# Reading a minibinder interface on a Suppressor of fused-like protein

The surface this binder covers combines an exposed strand edge with hydrophobic patches, charged side chains and neighbouring helices. It belongs to the target, a Suppressor of fused-like domain-containing protein from Bacilli.

Target sequence: MEYDKKETARKLLDDVGGTPRVYVFKDESGKEIDIFCGADSPIEHVSSYSTVGLSDYTLNKKIDDKSLRAEIIGSTDSRNDLFPNIISDCAFKVMDGSSPCIPGTVFLNAIDNYYLDFNMKHMLLTIPFLWELHDLEFDHEYVTWLFAVPISESEYHFFVENGYQKLEMLFEKKQIDIYDLNRSPVV

Starting minibinder, 66 residues: MIEKTEEERKRNGKPAVEANGKQVSRERALKIANGEGTEEEREEAIEILKALEKRAKERFEELILN

Modelled complex:
Amino acid sequence: MEYDKKETARKLLDDVGGTPRVYVFKDESGKEIDIFCGADSPIEHVSSYSTVGLSDYTLNKKIDDKSLRAEIIGSTDSRNDLFPNIISDCAFKVMDGSSPCIPGTVFLNAIDNYYLDFNMKHMLLTIPFLWELHDLEFDHEYVTWLFAVPISESEYHFFVENGYQKLEMLFEKKQIDIYDLNRSPVV
Amino acid sequence: MIEKTEEERKRNGKPAVEANGKQVSRERALKIANGEGTEEEREEAIEILKALEKRAKERFEELILN
């Protein structure tokens, strides 16, 4: 099967669900990114947002002779209606080469640019843990999803000093409310 | 904390939507609708947001059909 953006959108509908919409964002150079939204998924009053087509930008990695491509997904309280804008900014940094798109990538100030008074300031890319979003496999590519986790300034500094795995352990141990952009930091 | 420059803030991608001959981003429309603008500006922002929502539903349908 050849890579097809429709298959990415279909998978998001099937695996994430919700009431679907796709917002289109454009940067100043005229590049566009589609942001899928599933309202009330995984639970009521939470909305989930994923890039659709970020994987068109080659990541220059291969697994079993197939190119690895990535999409970004995140979920938040539905009242945080600027979240798709936040995700699109992260996507544009990947698309213009300013940022890698791998687990452990931090988009500094991604949240702070839109919500000045929230404890969460940045977005950290992790492997998915809210849904079982299995890779899409095509003849020459894999498409994988990375989960964008809101983190605070102190959590970012902890990550830099201690690494991704130690921070992830604290998130699990403390059972953070990942949907709350003003949640208490774990450190 | 690393302080952002004005230019770093301007480089973030933002959609542009016309309202009454002016381009208004989704971000700006939401802020105005939530109280950052005059009452007249708020009415315009709400109409922009309705148009964006309608377009978002149409875009999803376009993607799965093609």

All structures here are computed, and each change in binding is a model's assessment of the interface, not a measurement. Every design mutates the binder and is compared with the parent sequence, the best one so far.

## 1. R59Y

What happens if tyrosine replaces this arginine in helix 3?

Result: Predicted affinity falls sharply. In the parent sequence, R59 packs against target V22 and V24 and forms a salt bridge with D34, despite lying near the positive K5. The variant cannot be placed with confidence, plausibly because tyrosine lacks arginine's charge and flexible reach.

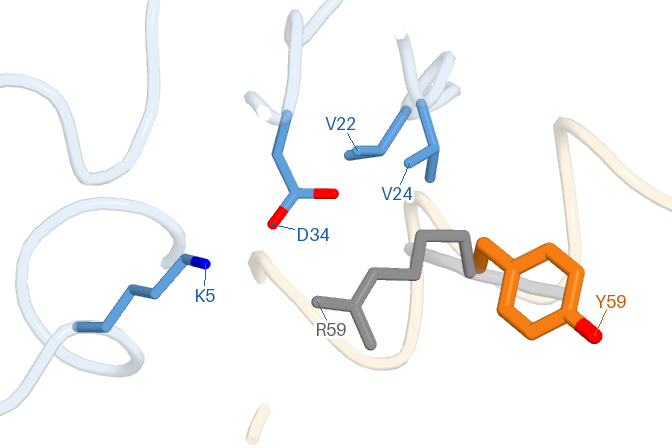
R59Y overlaid on the parent pose, with the old side chain gray, the new one orange, and target K5, V22, V24 and D34 blue. Only one of the repeated predictions is pictured each time, with dashes for its possible hydrogen bonds; the text counts only contacts that most of the models share.

## 2. F60Y and L63F

How does helix 3 respond to two larger side chains?

Result: The pair is predicted to destabilize the complex severely, leaving no reliable pose. F60 normally sits among target L13, P20, R21, V22 and F36, while L63 meets A9, V22 and D34. A buried hydroxyl or extra bulk could be responsible; this design cannot separate them.

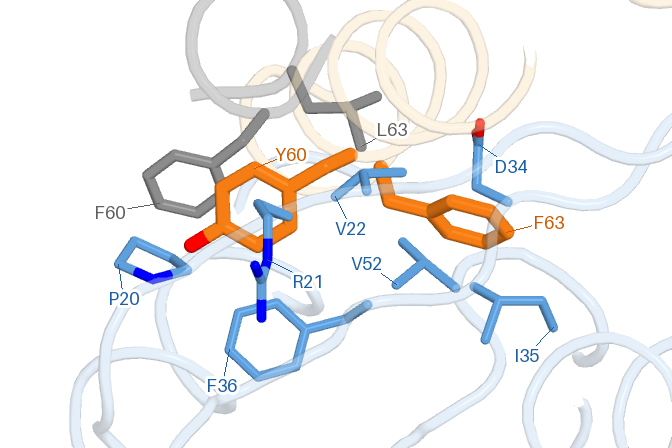
F60Y and L63F overlaid on the parent pose near target P20, R21, V22, D34 and F36.

## 3. K4L

What does swapping lysine for leucine in the N-terminal loop do?

Result: It is predicted to strengthen binding. Neither residue touches the target consistently, so contacts do not explain the gain. K4L enters the parent sequence.

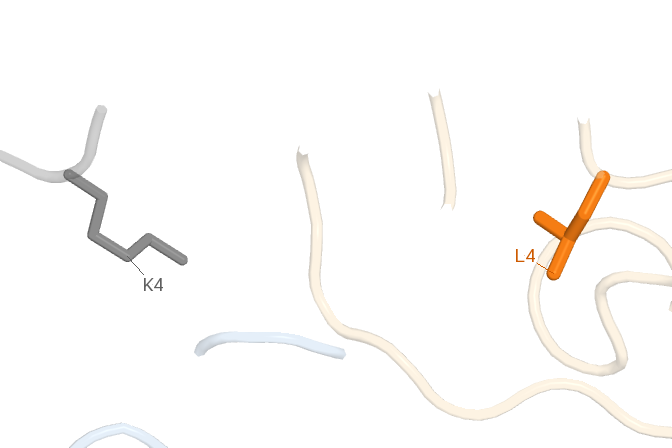
K4L, with the old binder overlaid on the new pose and no target residue close enough to draw.

## 4. Q23W

How does tryptophan fare in strand 2?

Result: Predicted affinity rises. Glutamine only grazes target K26, whereas tryptophan packs against it. The broad ring probably offers a better surface for lysine's long hydrocarbon stem. Q23W is kept.

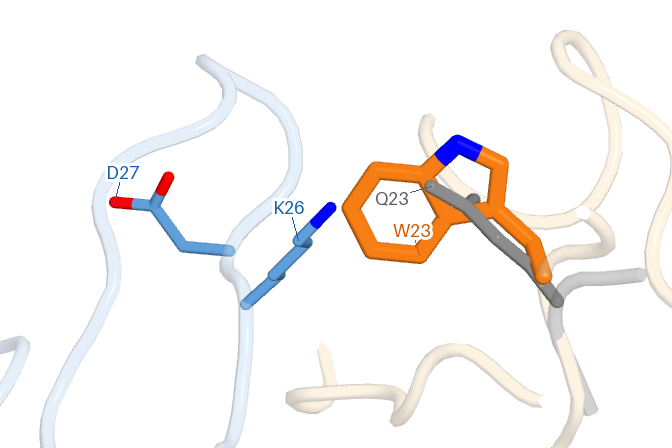
Q23W beside target K26 and D27.

## 5. R26N, A56V and N66E

What follows from changing helix 2, helix 3 and the C-terminus together?

Result: The combination is predicted to stabilize the complex, and all three mutations carry forward. Binder N26 keeps a hydrogen bond to target N85 but gives up arginine's bond to the D81 backbone. V56 adds packing on target V22 to alanine's contacts with R21 and Y23. E66 gains a backbone hydrogen bond to target K6, while binder E53 loses its bond to Y23. This design alone cannot assign credit.

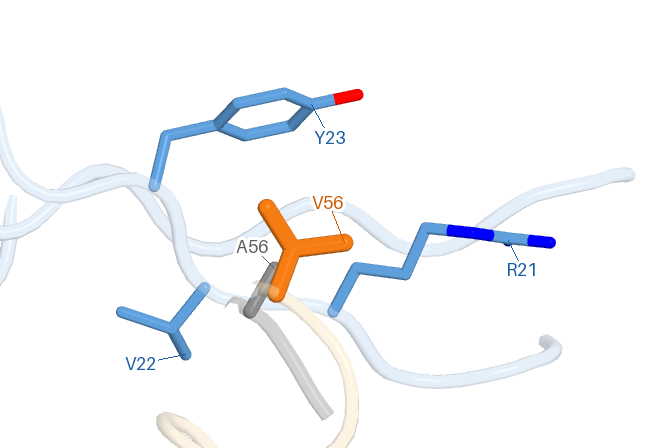
A56V beside target R21, V22 and Y23.

## 6. V56A

What if position 56 alone returns to alanine?

Result: The reversal is predicted to weaken binding. The backbone hydrogen bond with target V22 survives, but packing on V22 disappears, as does binder V17's contact with target Y23. Binder E53 regains its bond to Y23, apparently without compensating. Valine stays, its extra methyl groups seemingly useful against this strand.

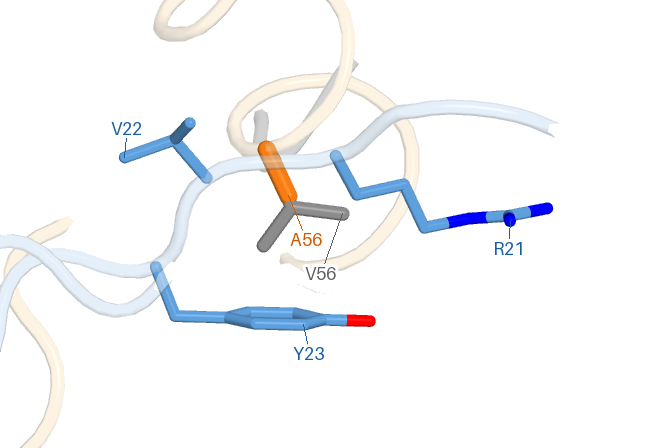
V56A beside target R21, V22 and Y23.

## 7. F60E

What happens when glutamate takes this aromatic position in helix 3?

Result: Predicted affinity falls steeply, and the model finds no dependable placement. Replacing the ring would leave a charge among target L13, P20, V22 and F36, hydrophobic neighbours that offer little substitute for water.

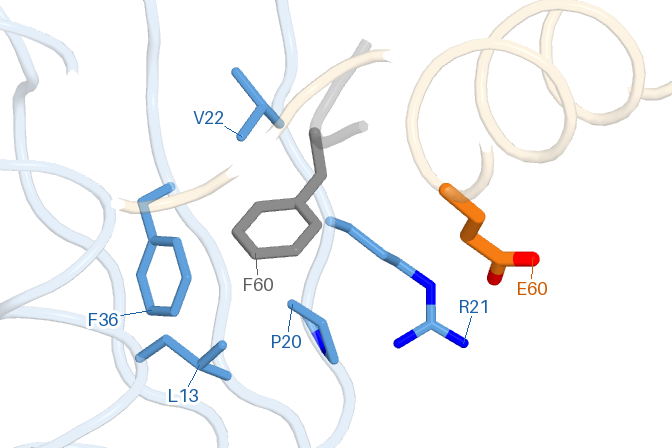
F60E overlaid on the parent pose among target L13, P20, R21, V22 and F36.

## 8. P15N, E18N and E27D

How do these mutations in the loop before strand 1, the strand itself and helix 2 combine?

Result: Together they are predicted to destabilize the complex. Proline packs on target F25, D89 and F92; asparagine keeps F92, touches D27 and hydrogen-bonds to D89, but leaves F25. Binder N18 preserves backbone pairing with target V24, while the shorter acid at 27 retains L82 and loses Y114. Binder K14 also loses target N113 and Y114, although binder G13 gains a bond to Y114. Reduced aromatic packing may outweigh the new bonds.

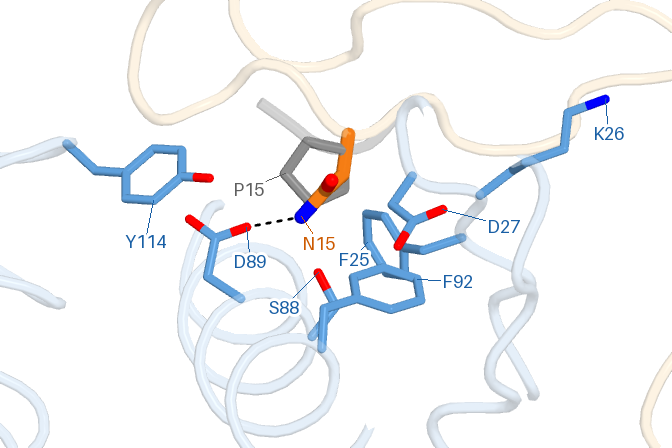
P15N near target F25, D27, D89 and F92.

## 9. A16E

What does a negative charge do in strand 1?

Result: Predicted affinity is essentially unchanged, and the parent sequence stands. Either residue pairs with target K26 through the backbone, which may explain the tolerance. Elsewhere, binder R9 moves away from K26's like charge, and binder E66 loses its bond to target K6.

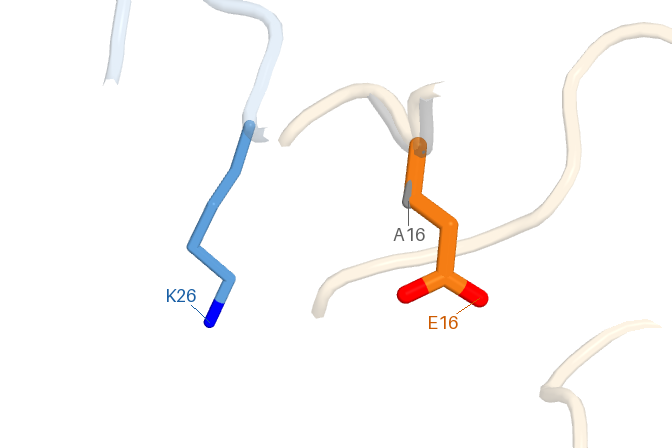
A16E beside target K26.

## 10. E53G

What if glycine replaces this glutamate in helix 3?

Result: The mutation is predicted to weaken binding greatly, with no trustworthy pose. E53 packs against target R21 and forms a salt bridge with it. Glycine can do neither, and its flexibility may also loosen the helix.

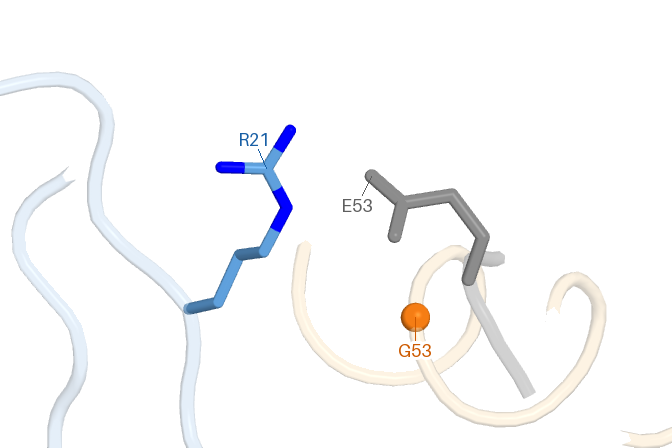
E53G overlaid on the parent pose beside target R21.

## 11. N26Y and E66N

How does tyrosine in helix 2 fare alongside the original C-terminal asparagine?

Result: Predicted affinity rises, and both mutations join the parent sequence. Binder Y26 trades a hydrogen bond to target N85 for packing on D81 and L82, while binder P15's backbone picks up N85. N66 only brushes target K6. Binder E27 loses target Y114, and E53 keeps its R21 salt bridge without the packing. The ring's coverage is a plausible benefit, though it is not tested alone.

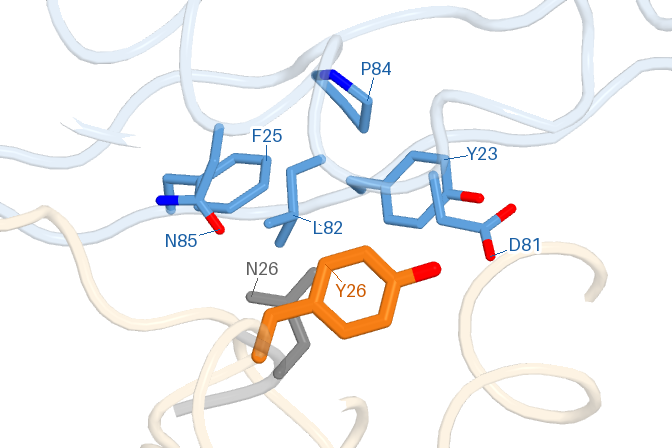
N26Y near target F25, D81, L82 and N85.

## 12. K10N and R59E

What comes of removing a charge in helix 1 and reversing one in helix 3?

Result: These mutations are predicted to destabilize the complex profoundly, and its arrangement becomes uncertain. Binder K10 ordinarily packs on target E28. Glutamate at 59 might suit target K5, but would face D34 with a like charge. That repulsion is a reasonable suspect given R59Y, although K10N may contribute.

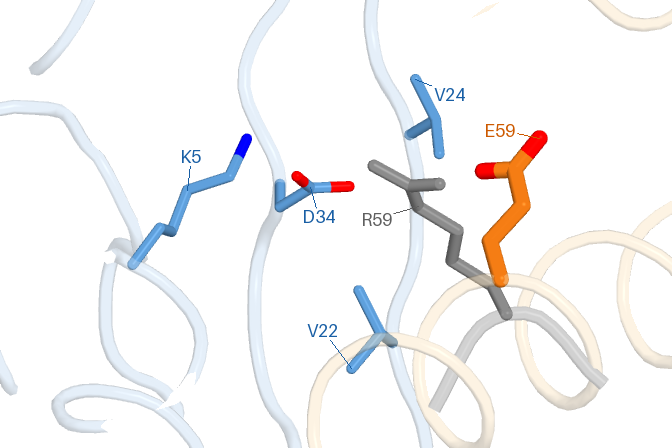
R59E overlaid on the parent pose near target K5, V22, V24 and D34.

## 13. L52D

How does aspartate compare with leucine at this spot in helix 3?

Result: A large fall in affinity is predicted, with no convincing pose. Binder L52 rests against target Y23. A short, charged side chain probably covers that ring poorly, and aspartate is also a weaker helix former.

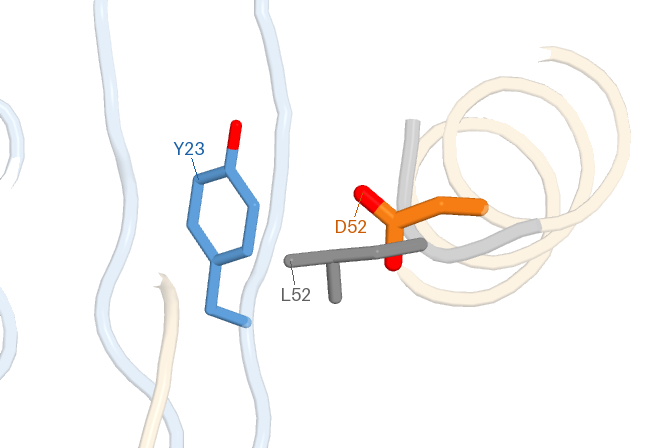
L52D beside target Y23.

## 14. V56G

What happens with no side chain at position 56?

Result: Glycine is predicted to weaken binding. The backbone bond with target V22 persists, but packing on R21, V22 and Y23 vanishes, and binder V17 again loses Y23. As with alanine, the smaller residue appears to leave this space underfilled.

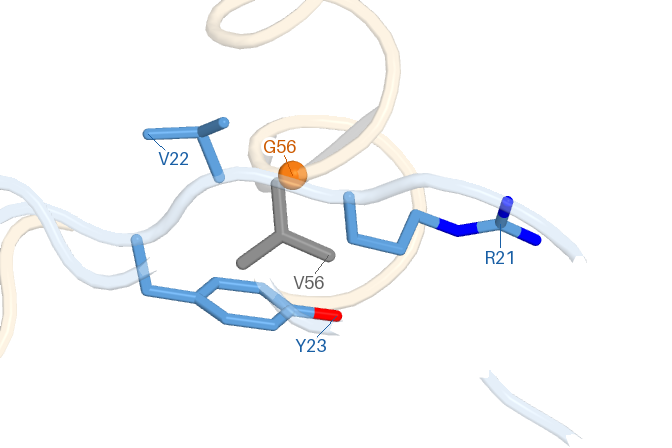
V56G beside target R21, V22 and Y23.

## 15. L63S

How does serine fare near the end of helix 3?

Result: Predicted affinity drops drastically, and no pose is well supported. Leucine spans target A9, V22 and D34, between a helix and the sheet. Small, polar serine probably cannot fill that gap.

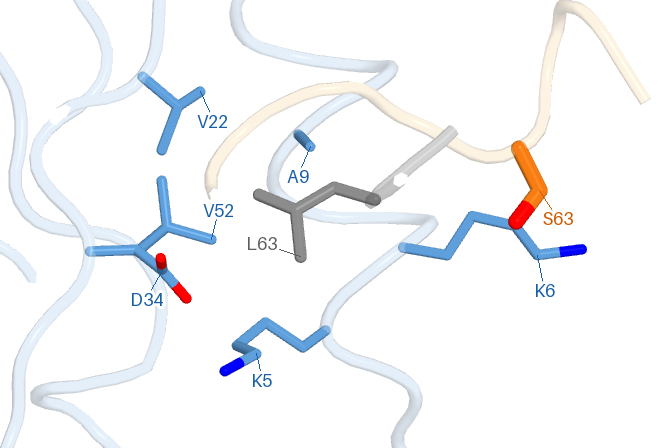
L63S overlaid on the parent pose near target A9, V22 and D34.

## 16. P15T and A16K

What do threonine and lysine do where the loop enters strand 1?

Result: The pair is predicted to destabilize the complex. Binder T15 touches target D27 and F92 and hydrogen-bonds to N85, but loses F25 and D89. K16 keeps backbone pairing with target K26. Binder R9 loses target K26 and D27, while binder R11, K14 and Y26 gain contacts elsewhere. Both proline replacements lose F25, suggesting that packing matters, though neither is tested alone.

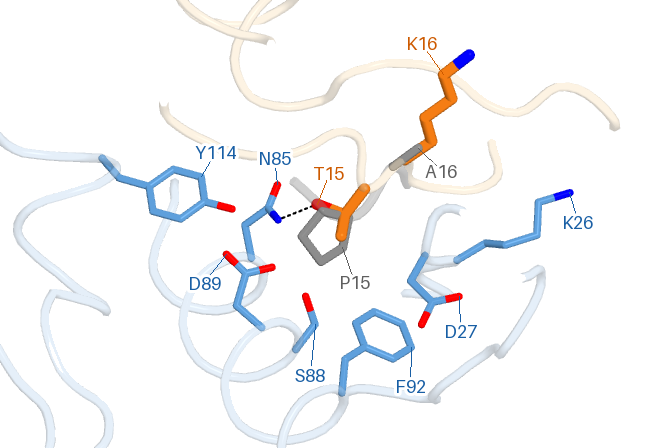
P15T and A16K near target K26, D27, N85, D89 and F92.

## What this target wants from a binder

The best overall is design 11, carrying K4L, Q23W, R26Y and A56V. Its modelled interface is confident, and its predicted affinity is far above the starting binder's.

Final sequence: MIELTEEERKRNGKPAVEANGKWVSYERALKIANGEGTEEEREEAIEILKALEKRVKERFEELILN

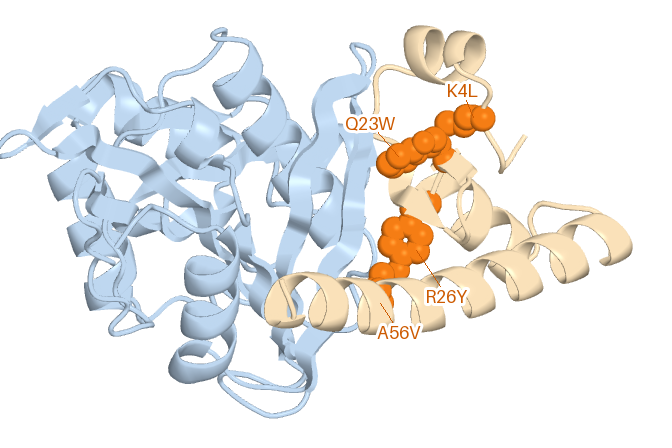
The final complex, with the target pale blue, the binder pale orange and side chains changed from the start as orange spheres.

The predictions favor a hydrophobic face on binder helix 3: L52 against target Y23, V56 along R21 to Y23, F60 among L13, P20, V22 and F36, and L63 between A9 and V22. They also favor complementary charges beside it, with binder E53 facing target R21 and binder R59 facing D34.

Binder positions 16 and 18 pair with target K26 and V24 through the backbone, and 16 tolerates glutamate. Tryptophan is favored at binder 23, where it finally covers target V24, F25, K26 and E32. With less certainty, the predictions support binder P15 against target F25 and F92, and binder Y26 against D81 and L82. Leucine is favored at 4 for reasons the contacts do not reveal.

The changes to avoid, by these predictions, are charged or small polar residues on the hydrophobic face, shrinking position 56, enlarging 60 and 63 together, and removing either salt bridge.